The surface this binder covers on the CdiI immunity protein domain-containing protein is mostly helical, with valine, alanine, methionine and leucine side chains lying among charged and polar ones. The binder is a 75-residue minibinder that lays its second and third helices across this patch. All structures are computed, and so is every verdict on whether a mutation strengthens, weakens or preserves binding.

Target sequence: MDKTYLKDAYILSVYDYKDFEKSFLGEFLSGVVIDDETFRFRPFEQMVTSKIVSKSADEDKLEIYTHSESCYVIDADHKLIDISFVELVVMRAGAYSVDRVLEMREQLKSQNKSH

Starting binder: SLEELFDFYEEIFEDILKNGDLSPEQQRALKRAIKSIRMLKKAFKNTSDELDKKLIIIVLKPVVEKLQEVLKSPN

The two are predicted to dock like this:
Amino acid sequence: MDKTYLKDAYILSVYDYKDFEKSFLGEFLSGVVIDDETFRFRPFEQMVTSKIVSKSADEDKLEIYTHSESCYVIDADHKLIDISFVELVVMRAGAYSVDRVLEMREQLKSQNKSH
Amino acid sequence: SLEELFDFYEEIFEDILKNGDLSPEQQRALKRAIKSIRMLKKAFKNTSDELDKKLIIIVLKPVVEKLQEVLKSPN
């Protein structure tokens, strides 16, 4: 199976906050493309996958299989973070890292206080 | 209204996708932009958080600008 290799990887636990309820939507993967055997992505492209279906350990790497039937390879020491559905959508739309979206949210909080 | 703006962009981009003379790269970029606009609209309709709404508004501009650049690029 052709694979896409990512660095700076996060496994994202995505939650939807609606009607005062918190619901878990699943796990998603974000990272920066190093090498792509599928020829879908350019090197150094920031991306977010479809929902994670399964994970398989292989030495010091982790193989992530997604709902779209794609395989991604990340380092076993990847990061973990909880985010909202809106943050996931914004990350996809803007091709932002999770760190960038959280920074934007903090900047918006500061602007609201100043006014 | 912002929902009307999302509908406007979605309708225009769908029309270009159907009727335009586009390269494969331009078709992929346009499909990606349409999907992004649909998801942004859905997120906007489903949130009551004002910071969420501001994030969605902020990202709409670069989505449209990136598409415009690709549609004008030579193959």

Each step mutates the binder and compares the result with the current lead, initially the starting design.

The first step changes leucine 51 to proline, and predicted binding gets much worse. Leu51, in the binder's third helix, rests against the target's Leu108 and Lys109, but the variant has no reliable bound structure. Proline offers less nonpolar reach and constrains the backbone, either of which could unsettle this contact.

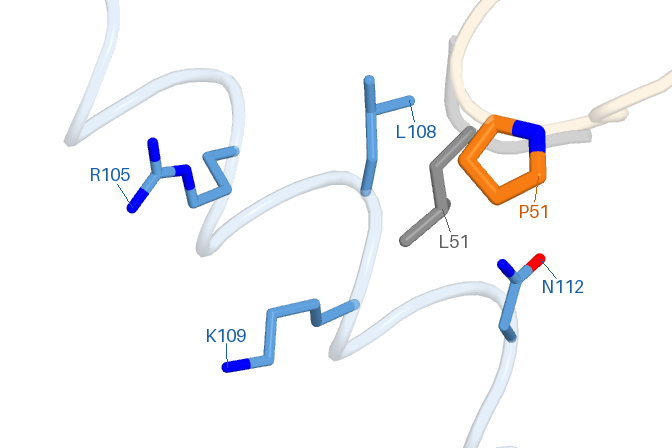
Leucine 51 to proline near the target's Arg105, Leu108, Lys109 and Asn112, with the old side chain in gray, the new one in orange and target residues in blue. Only one of the repeated predictions is pictured each time, with dashes for its possible hydrogen bonds; only those that persist from model to model count as bonds in the text.

Bearing isoleucine 56 to lysine, the binder is predicted to bind far less strongly. Ile56, also in the third helix, normally meets the target's Val86. The variant cannot be placed with confidence, plausibly because a valine offers nothing to compensate a positive charge pulled out of water.

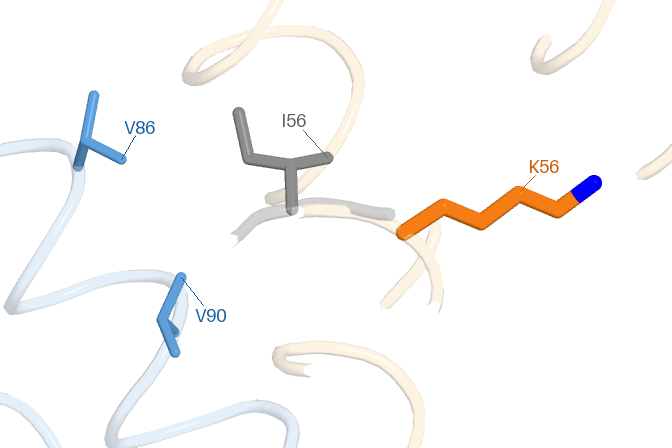
Isoleucine 56 to lysine, overlaid on the earlier pose, beside the target's Val86 and Val90.

Taken together, alanine 43 to leucine and aspartate 52 to serine appear to strongly disfavor binding in the model. Ala43, in the second helix, only grazes the target's Phe85, Val86 and Val89. Asp52, in the third, lies against Val86 and forms a salt bridge with the target's Arg105. No dependable complex emerges. Serine cannot keep the charge pairing and leucine may crowd its neighbors, but the two effects cannot be separated.

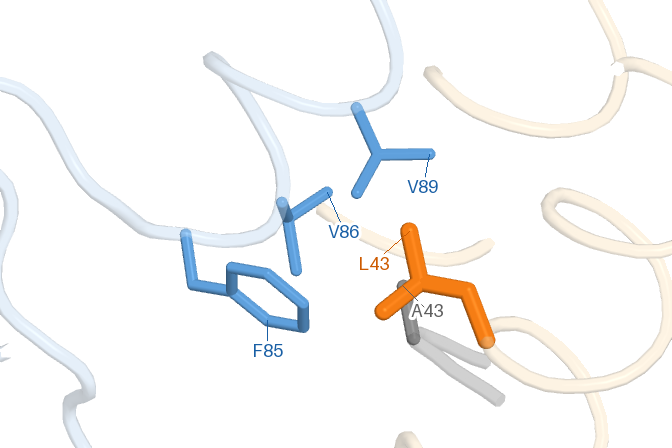
Alanine 43 to leucine beside the target's Phe85, Val86 and Val89.

Our model estimates that alanine 43 to phenylalanine with aspartate 52 to arginine greatly diminishes binding. The binder now carries a bulky ring where there was a methyl group, and a positive charge where it faced the target's positive Arg105. Crowding or repulsion could explain why it finds no convincing position.

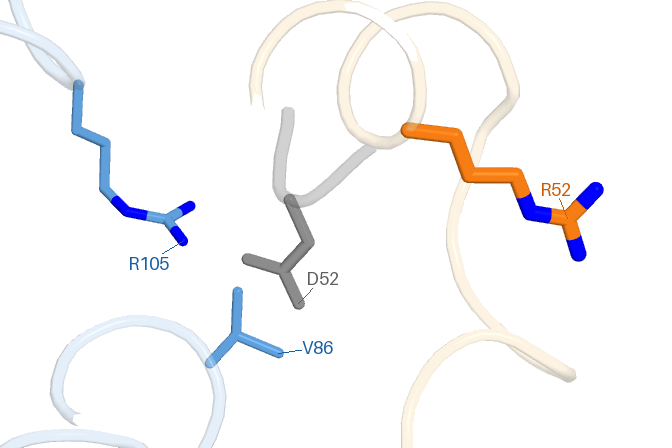
Aspartate 52 to arginine, overlaid on the earlier pose, with the target's Val86 and Arg105.

When it comes to aspartate 52 to asparagine alone, predicted binding gets much worse, and the docking is uncertain. Asparagine is almost the same size as aspartate and can still form hydrogen bonds, but it is neutral. That suggests the charge pairing with the target's Arg105 matters.

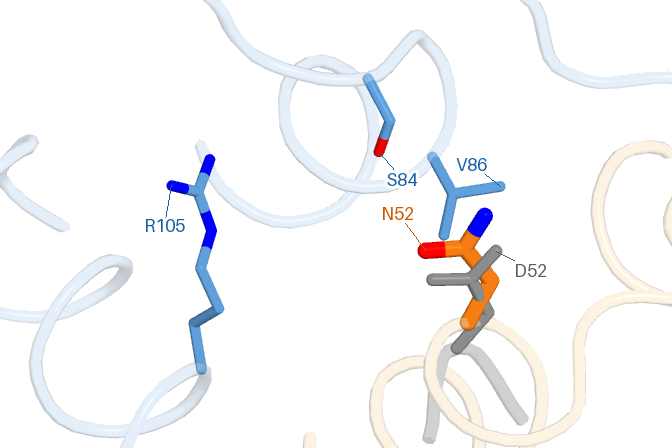
Aspartate 52 to asparagine near the target's Ser84, Val86 and Arg105.

With aspartate 52 to glutamate, the binder is expected to bind far less strongly. The negative charge survives, yet no trustworthy pose does. Glutamate is one methylene longer, so the site by the target's Val86 and Arg105 seems to need both the charge and aspartate's short reach.

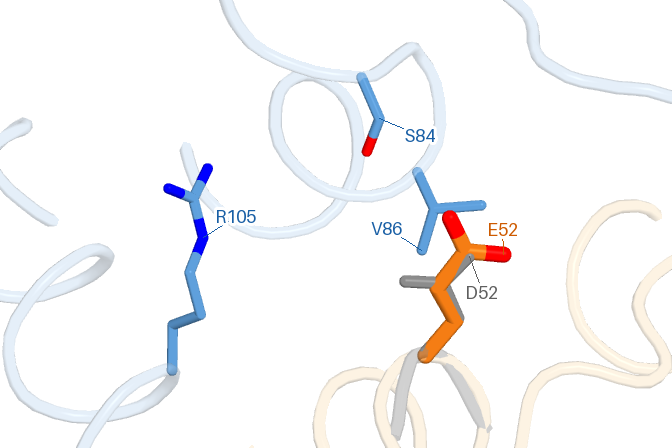
Aspartate 52 to glutamate near the target's Ser84, Val86 and Arg105.

As a pair, leucine 55 to proline and isoleucine 58 to leucine appear highly unfavorable for modelled binding. In the lead's third helix, Leu55 nestles against the target's Met104, Arg105 and Leu108, and Ile58 also touches Leu108. The variant has no clear binding mode. Proline removes a backbone hydrogen bond within the helix, making it the likelier culprit, though this step does not isolate it.

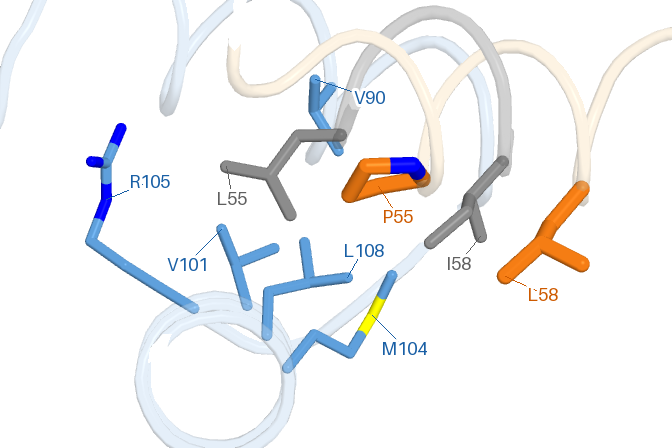
Leucine 55 to proline and isoleucine 58 to leucine, overlaid on the earlier pose, with the target's Val90, Val101, Met104, Arg105 and Leu108.

The model estimates that serine 36 to tyrosine plus leucine 51 to methionine sharply reduces binding. Ser36, in the second helix, sits against the target's Ala93, where a tyrosine may not fit. Methionine keeps position 51 nonpolar but may cover the target's Leu108 and Lys109 less snugly. Without a reliable complex, neither can be singled out.

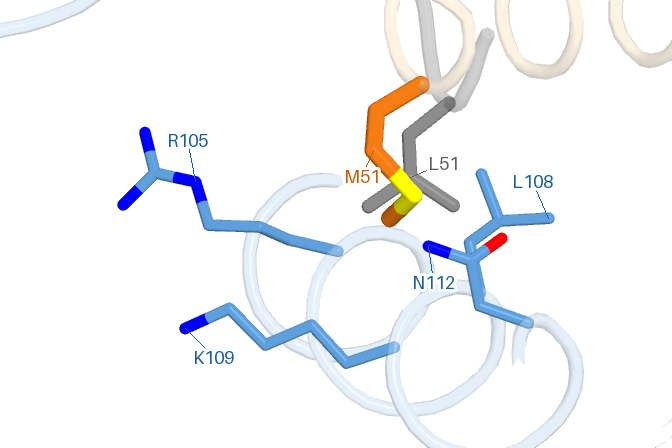
Leucine 51 to methionine near the target's Arg105, Leu108, Lys109 and Asn112.

For methionine 39 to phenylalanine with aspartate 52 to isoleucine, predicted binding falls steeply and the binder's placement is unresolved. Met39, in the second helix, lies on the target's Phe85 and Val89, and a rigid ring may adapt less easily there. Isoleucine might suit the target's Val86 but cannot pair with Arg105. Since even gentle changes at 52 are costly, this says little about position 39.

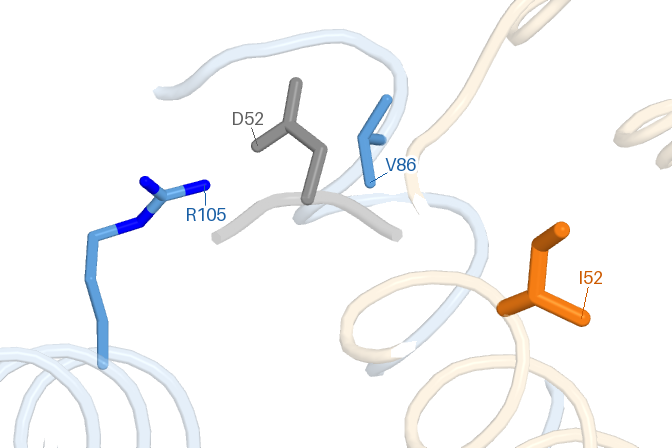
Aspartate 52 to isoleucine, overlaid on the earlier pose, with the target's Val86 and Arg105.

Carrying leucine 55 to aspartate, the binder is predicted to bind much more weakly, with no credible docked structure. The target's nearby Arg105 might seem to invite an acid, but the leucine also covers its Met104 and Leu108. A short, charged side chain probably cannot replace that packing.

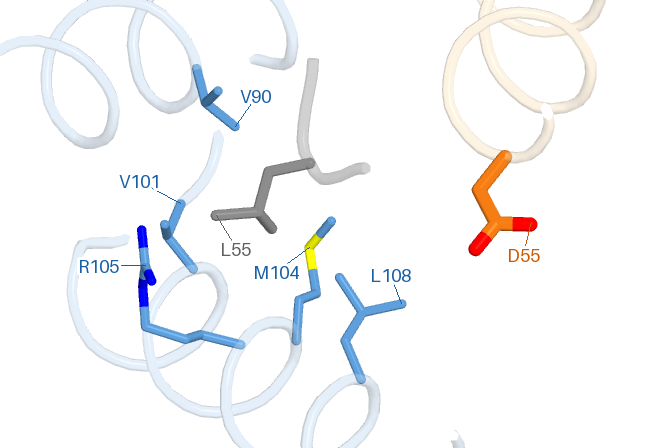
Leucine 55 to aspartate, overlaid on the earlier pose, among the target's Val90, Val101, Met104, Arg105 and Leu108.

Taken on its own, leucine 40 to aspartate appears to strongly disfavor computed binding. Leu40 reaches from the second helix to the target's Val89 and Ala93. Neither side chain can hydrogen-bond to a carboxylate, which may be why the variant never settles convincingly on the target.

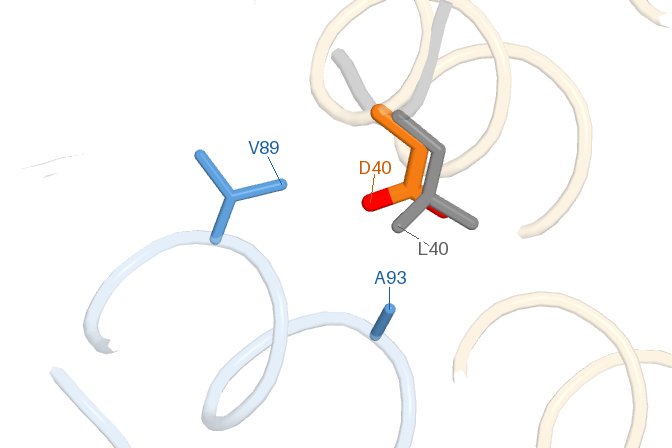
Leucine 40 to aspartate, overlaid on the earlier pose, with the target's Val89 and Ala93.

Our model estimates that leucine 55 to isoleucine greatly diminishes binding. Size and hydrophobicity are preserved, but the branch moves closer to the backbone, and the pose becomes unreliable. Alongside the proline and aspartate variants, this suggests that the spot by the target's Met104, Arg105 and Leu108 needs leucine's particular shape.

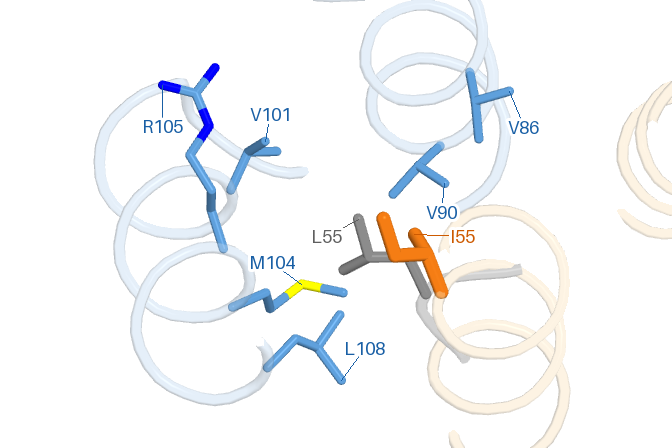
Leucine 55 to isoleucine among the target's Val86, Val90, Val101, Met104, Arg105 and Leu108.

Now, when it comes to proline 62 to asparagine, predicted binding gets much better. Pro62, in the third helix, only brushes Tyr96 in a target loop, whereas asparagine forms a hydrogen bond to it. Removing proline may also let the helix sit more comfortably.

Contacts shift elsewhere too. The binder's Ser36 gains a hydrogen bond to the backbone of the target's Ala93. Its Met39 and Leu40 leave the target's Val89 and pick up Ala93 and Val90, respectively, while its Asp49 loses a salt bridge to the target's Arg105. The benefit may therefore reflect a broader reseating. This variant becomes the current lead, and Asn62 is carried forward.

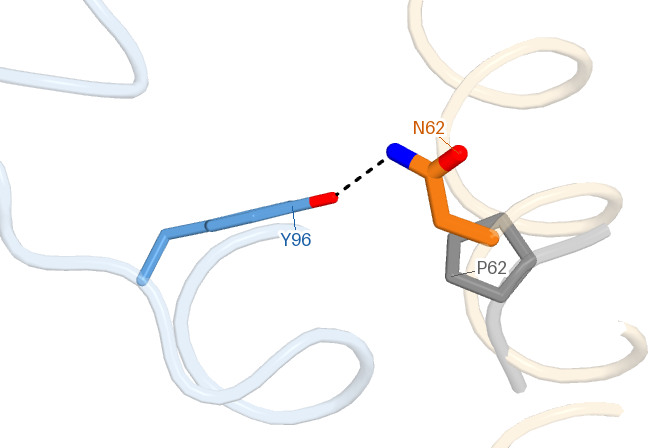
Proline 62 to asparagine beside the target's Tyr96.

Bearing leucine 51 to aspartate and valine 59 to alanine, the binder is predicted to bind far less strongly than the new lead. Aspartate puts a charge where leucine met the target's Leu108 and Lys109. Alanine shortens a third-helix side chain that touched the target's Val90 and Tyr96. Either loss of nonpolar surface could account for the lack of a well-defined complex.

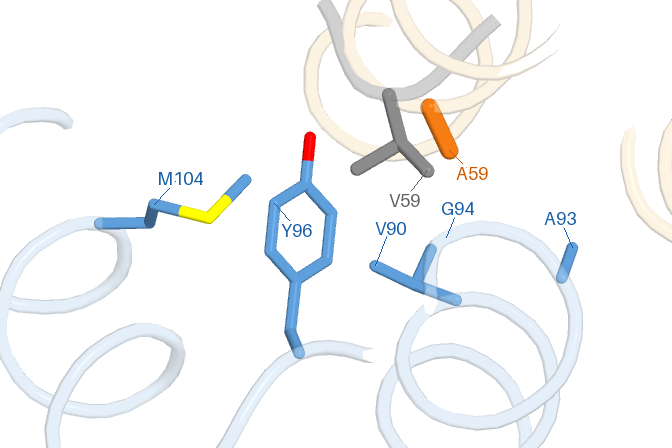
Valine 59 to alanine near the target's Val90, Ala93, Gly94, Tyr96 and Met104.

Taken together, lysine 54 to valine and isoleucine 58 to tyrosine appear to weigh heavily against modelled binding. At position 54 in the third helix, valine keeps lysine's contact with the target's Leu108 but loses its hydrogen bond to Asn112. Tyr58 leaves Leu108, lies against the target's Met104 and hydrogen-bonds to its Arg100. The binder's Leu51 also shifts from the target's Lys109 to Asn112. The new contacts evidently do not repay the old ones, though the tally alone does not explain so large a drop.

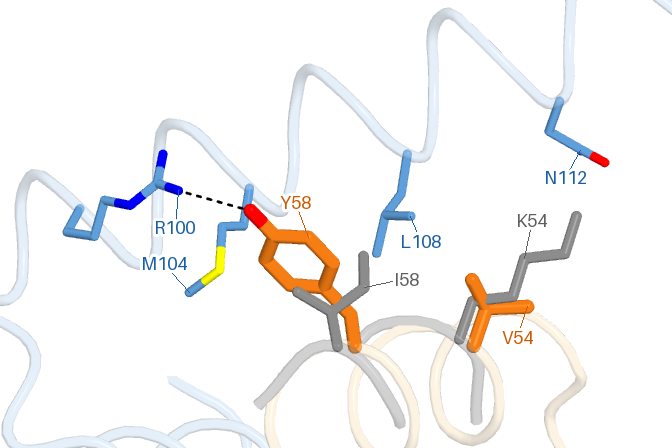
Isoleucine 58 to tyrosine and lysine 54 to valine with the target's Arg100, Met104, Leu108 and Asn112.

The model estimates that leucine 51 to glutamate with lysine 54 to alanine sharply lowers binding. Both new side chains only skim the target's Leu108, and the hydrogen bond from position 54 to its Asn112 disappears. Glu51 forms no salt bridge with the target's nearby Lys109. The binder's Val59 gains contact with the target's Met104, but Leu40 loses its hold on the target's Val90, and Asp52 its salt bridge to Arg105. Loosening this end of the helix seems to disturb the wider interface.

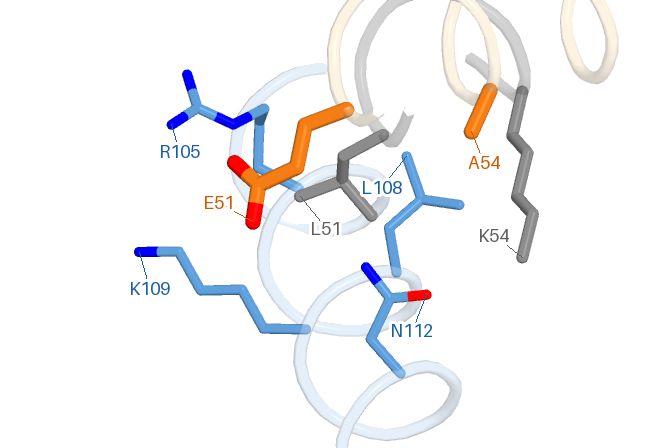
Leucine 51 to glutamate and lysine 54 to alanine near the target's Arg105, Leu108, Lys109 and Asn112.

When it comes to arginine 28 to tyrosine with isoleucine 58 to leucine, predicted binding gets better. Position 28, in the second helix, makes no lasting target contact with either side chain. Leu58 keeps the contact with the target's Leu108 and adds Met104, whereas the earlier tyrosine traded one for the other. That is a plausible source of the gain, and it fits proline being the problem when Leu58 was paired with Pro55. Still, neither mutation is tested alone, and Tyr28 could act indirectly. Both are carried forward.

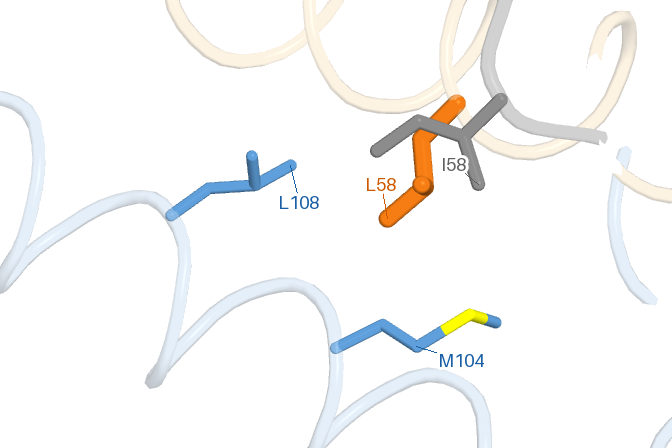
Isoleucine 58 to leucine beside the target's Met104 and Leu108.

This lead is the best design overall. It combines arginine 28 to tyrosine, isoleucine 58 to leucine and proline 62 to asparagine, has a confidently modelled interface, and is predicted to bind far better than the starting design.

Final binder: SLEELFDFYEEIFEDILKNGDLSPEQQYALKRAIKSIRMLKKAFKNTSDELDKKLIILVLKNVVEKLQEVLKSPN

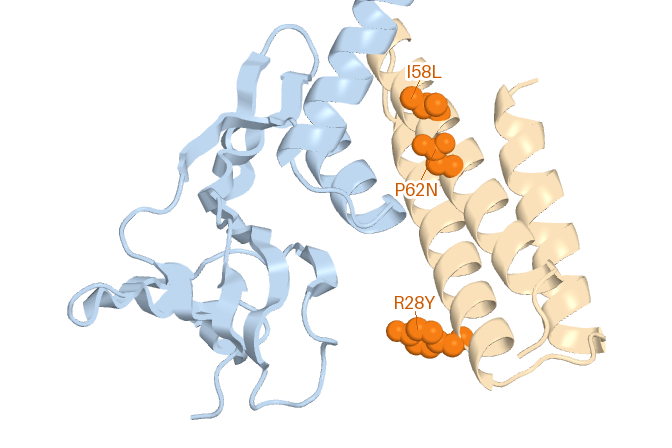
The final complex, with the target in pale blue, the binder in pale orange and side chains that differ from the start as orange spheres.

For this target, the predictions favor a closely fitted nonpolar core with a few well-placed polar partners. On the binder's third helix, that means leucines at 51, 55 and 58 around the target's Leu108, with Leu58 also reaching Met104, plus Ile56 against the target's Val86 and Val59 against its Val90 and Tyr96. On the second helix, Leu40 covers the target's Val90 and Ala93, Met39 meets its Arg92 and Ala93, and small residues remain at 36 and 43.

The favored polar pairings are the binder's Asp52 with the target's Arg105, Asn62 with the target's Tyr96, and Lys54 with the target's Asn112. Single mutations give the firmest evidence for positions 40, 51, 52, 55, 56 and 62, while the other preferences rest on paired changes.

The predictions argue against charges at 40, 55 and 56, against proline at the third-helix positions tested, and, more tentatively, against acids at 51 and bulky side chains at 36 and 43. Even conservative swaps need care, since the model tolerates neither glutamate for Asp52 nor isoleucine for Leu55.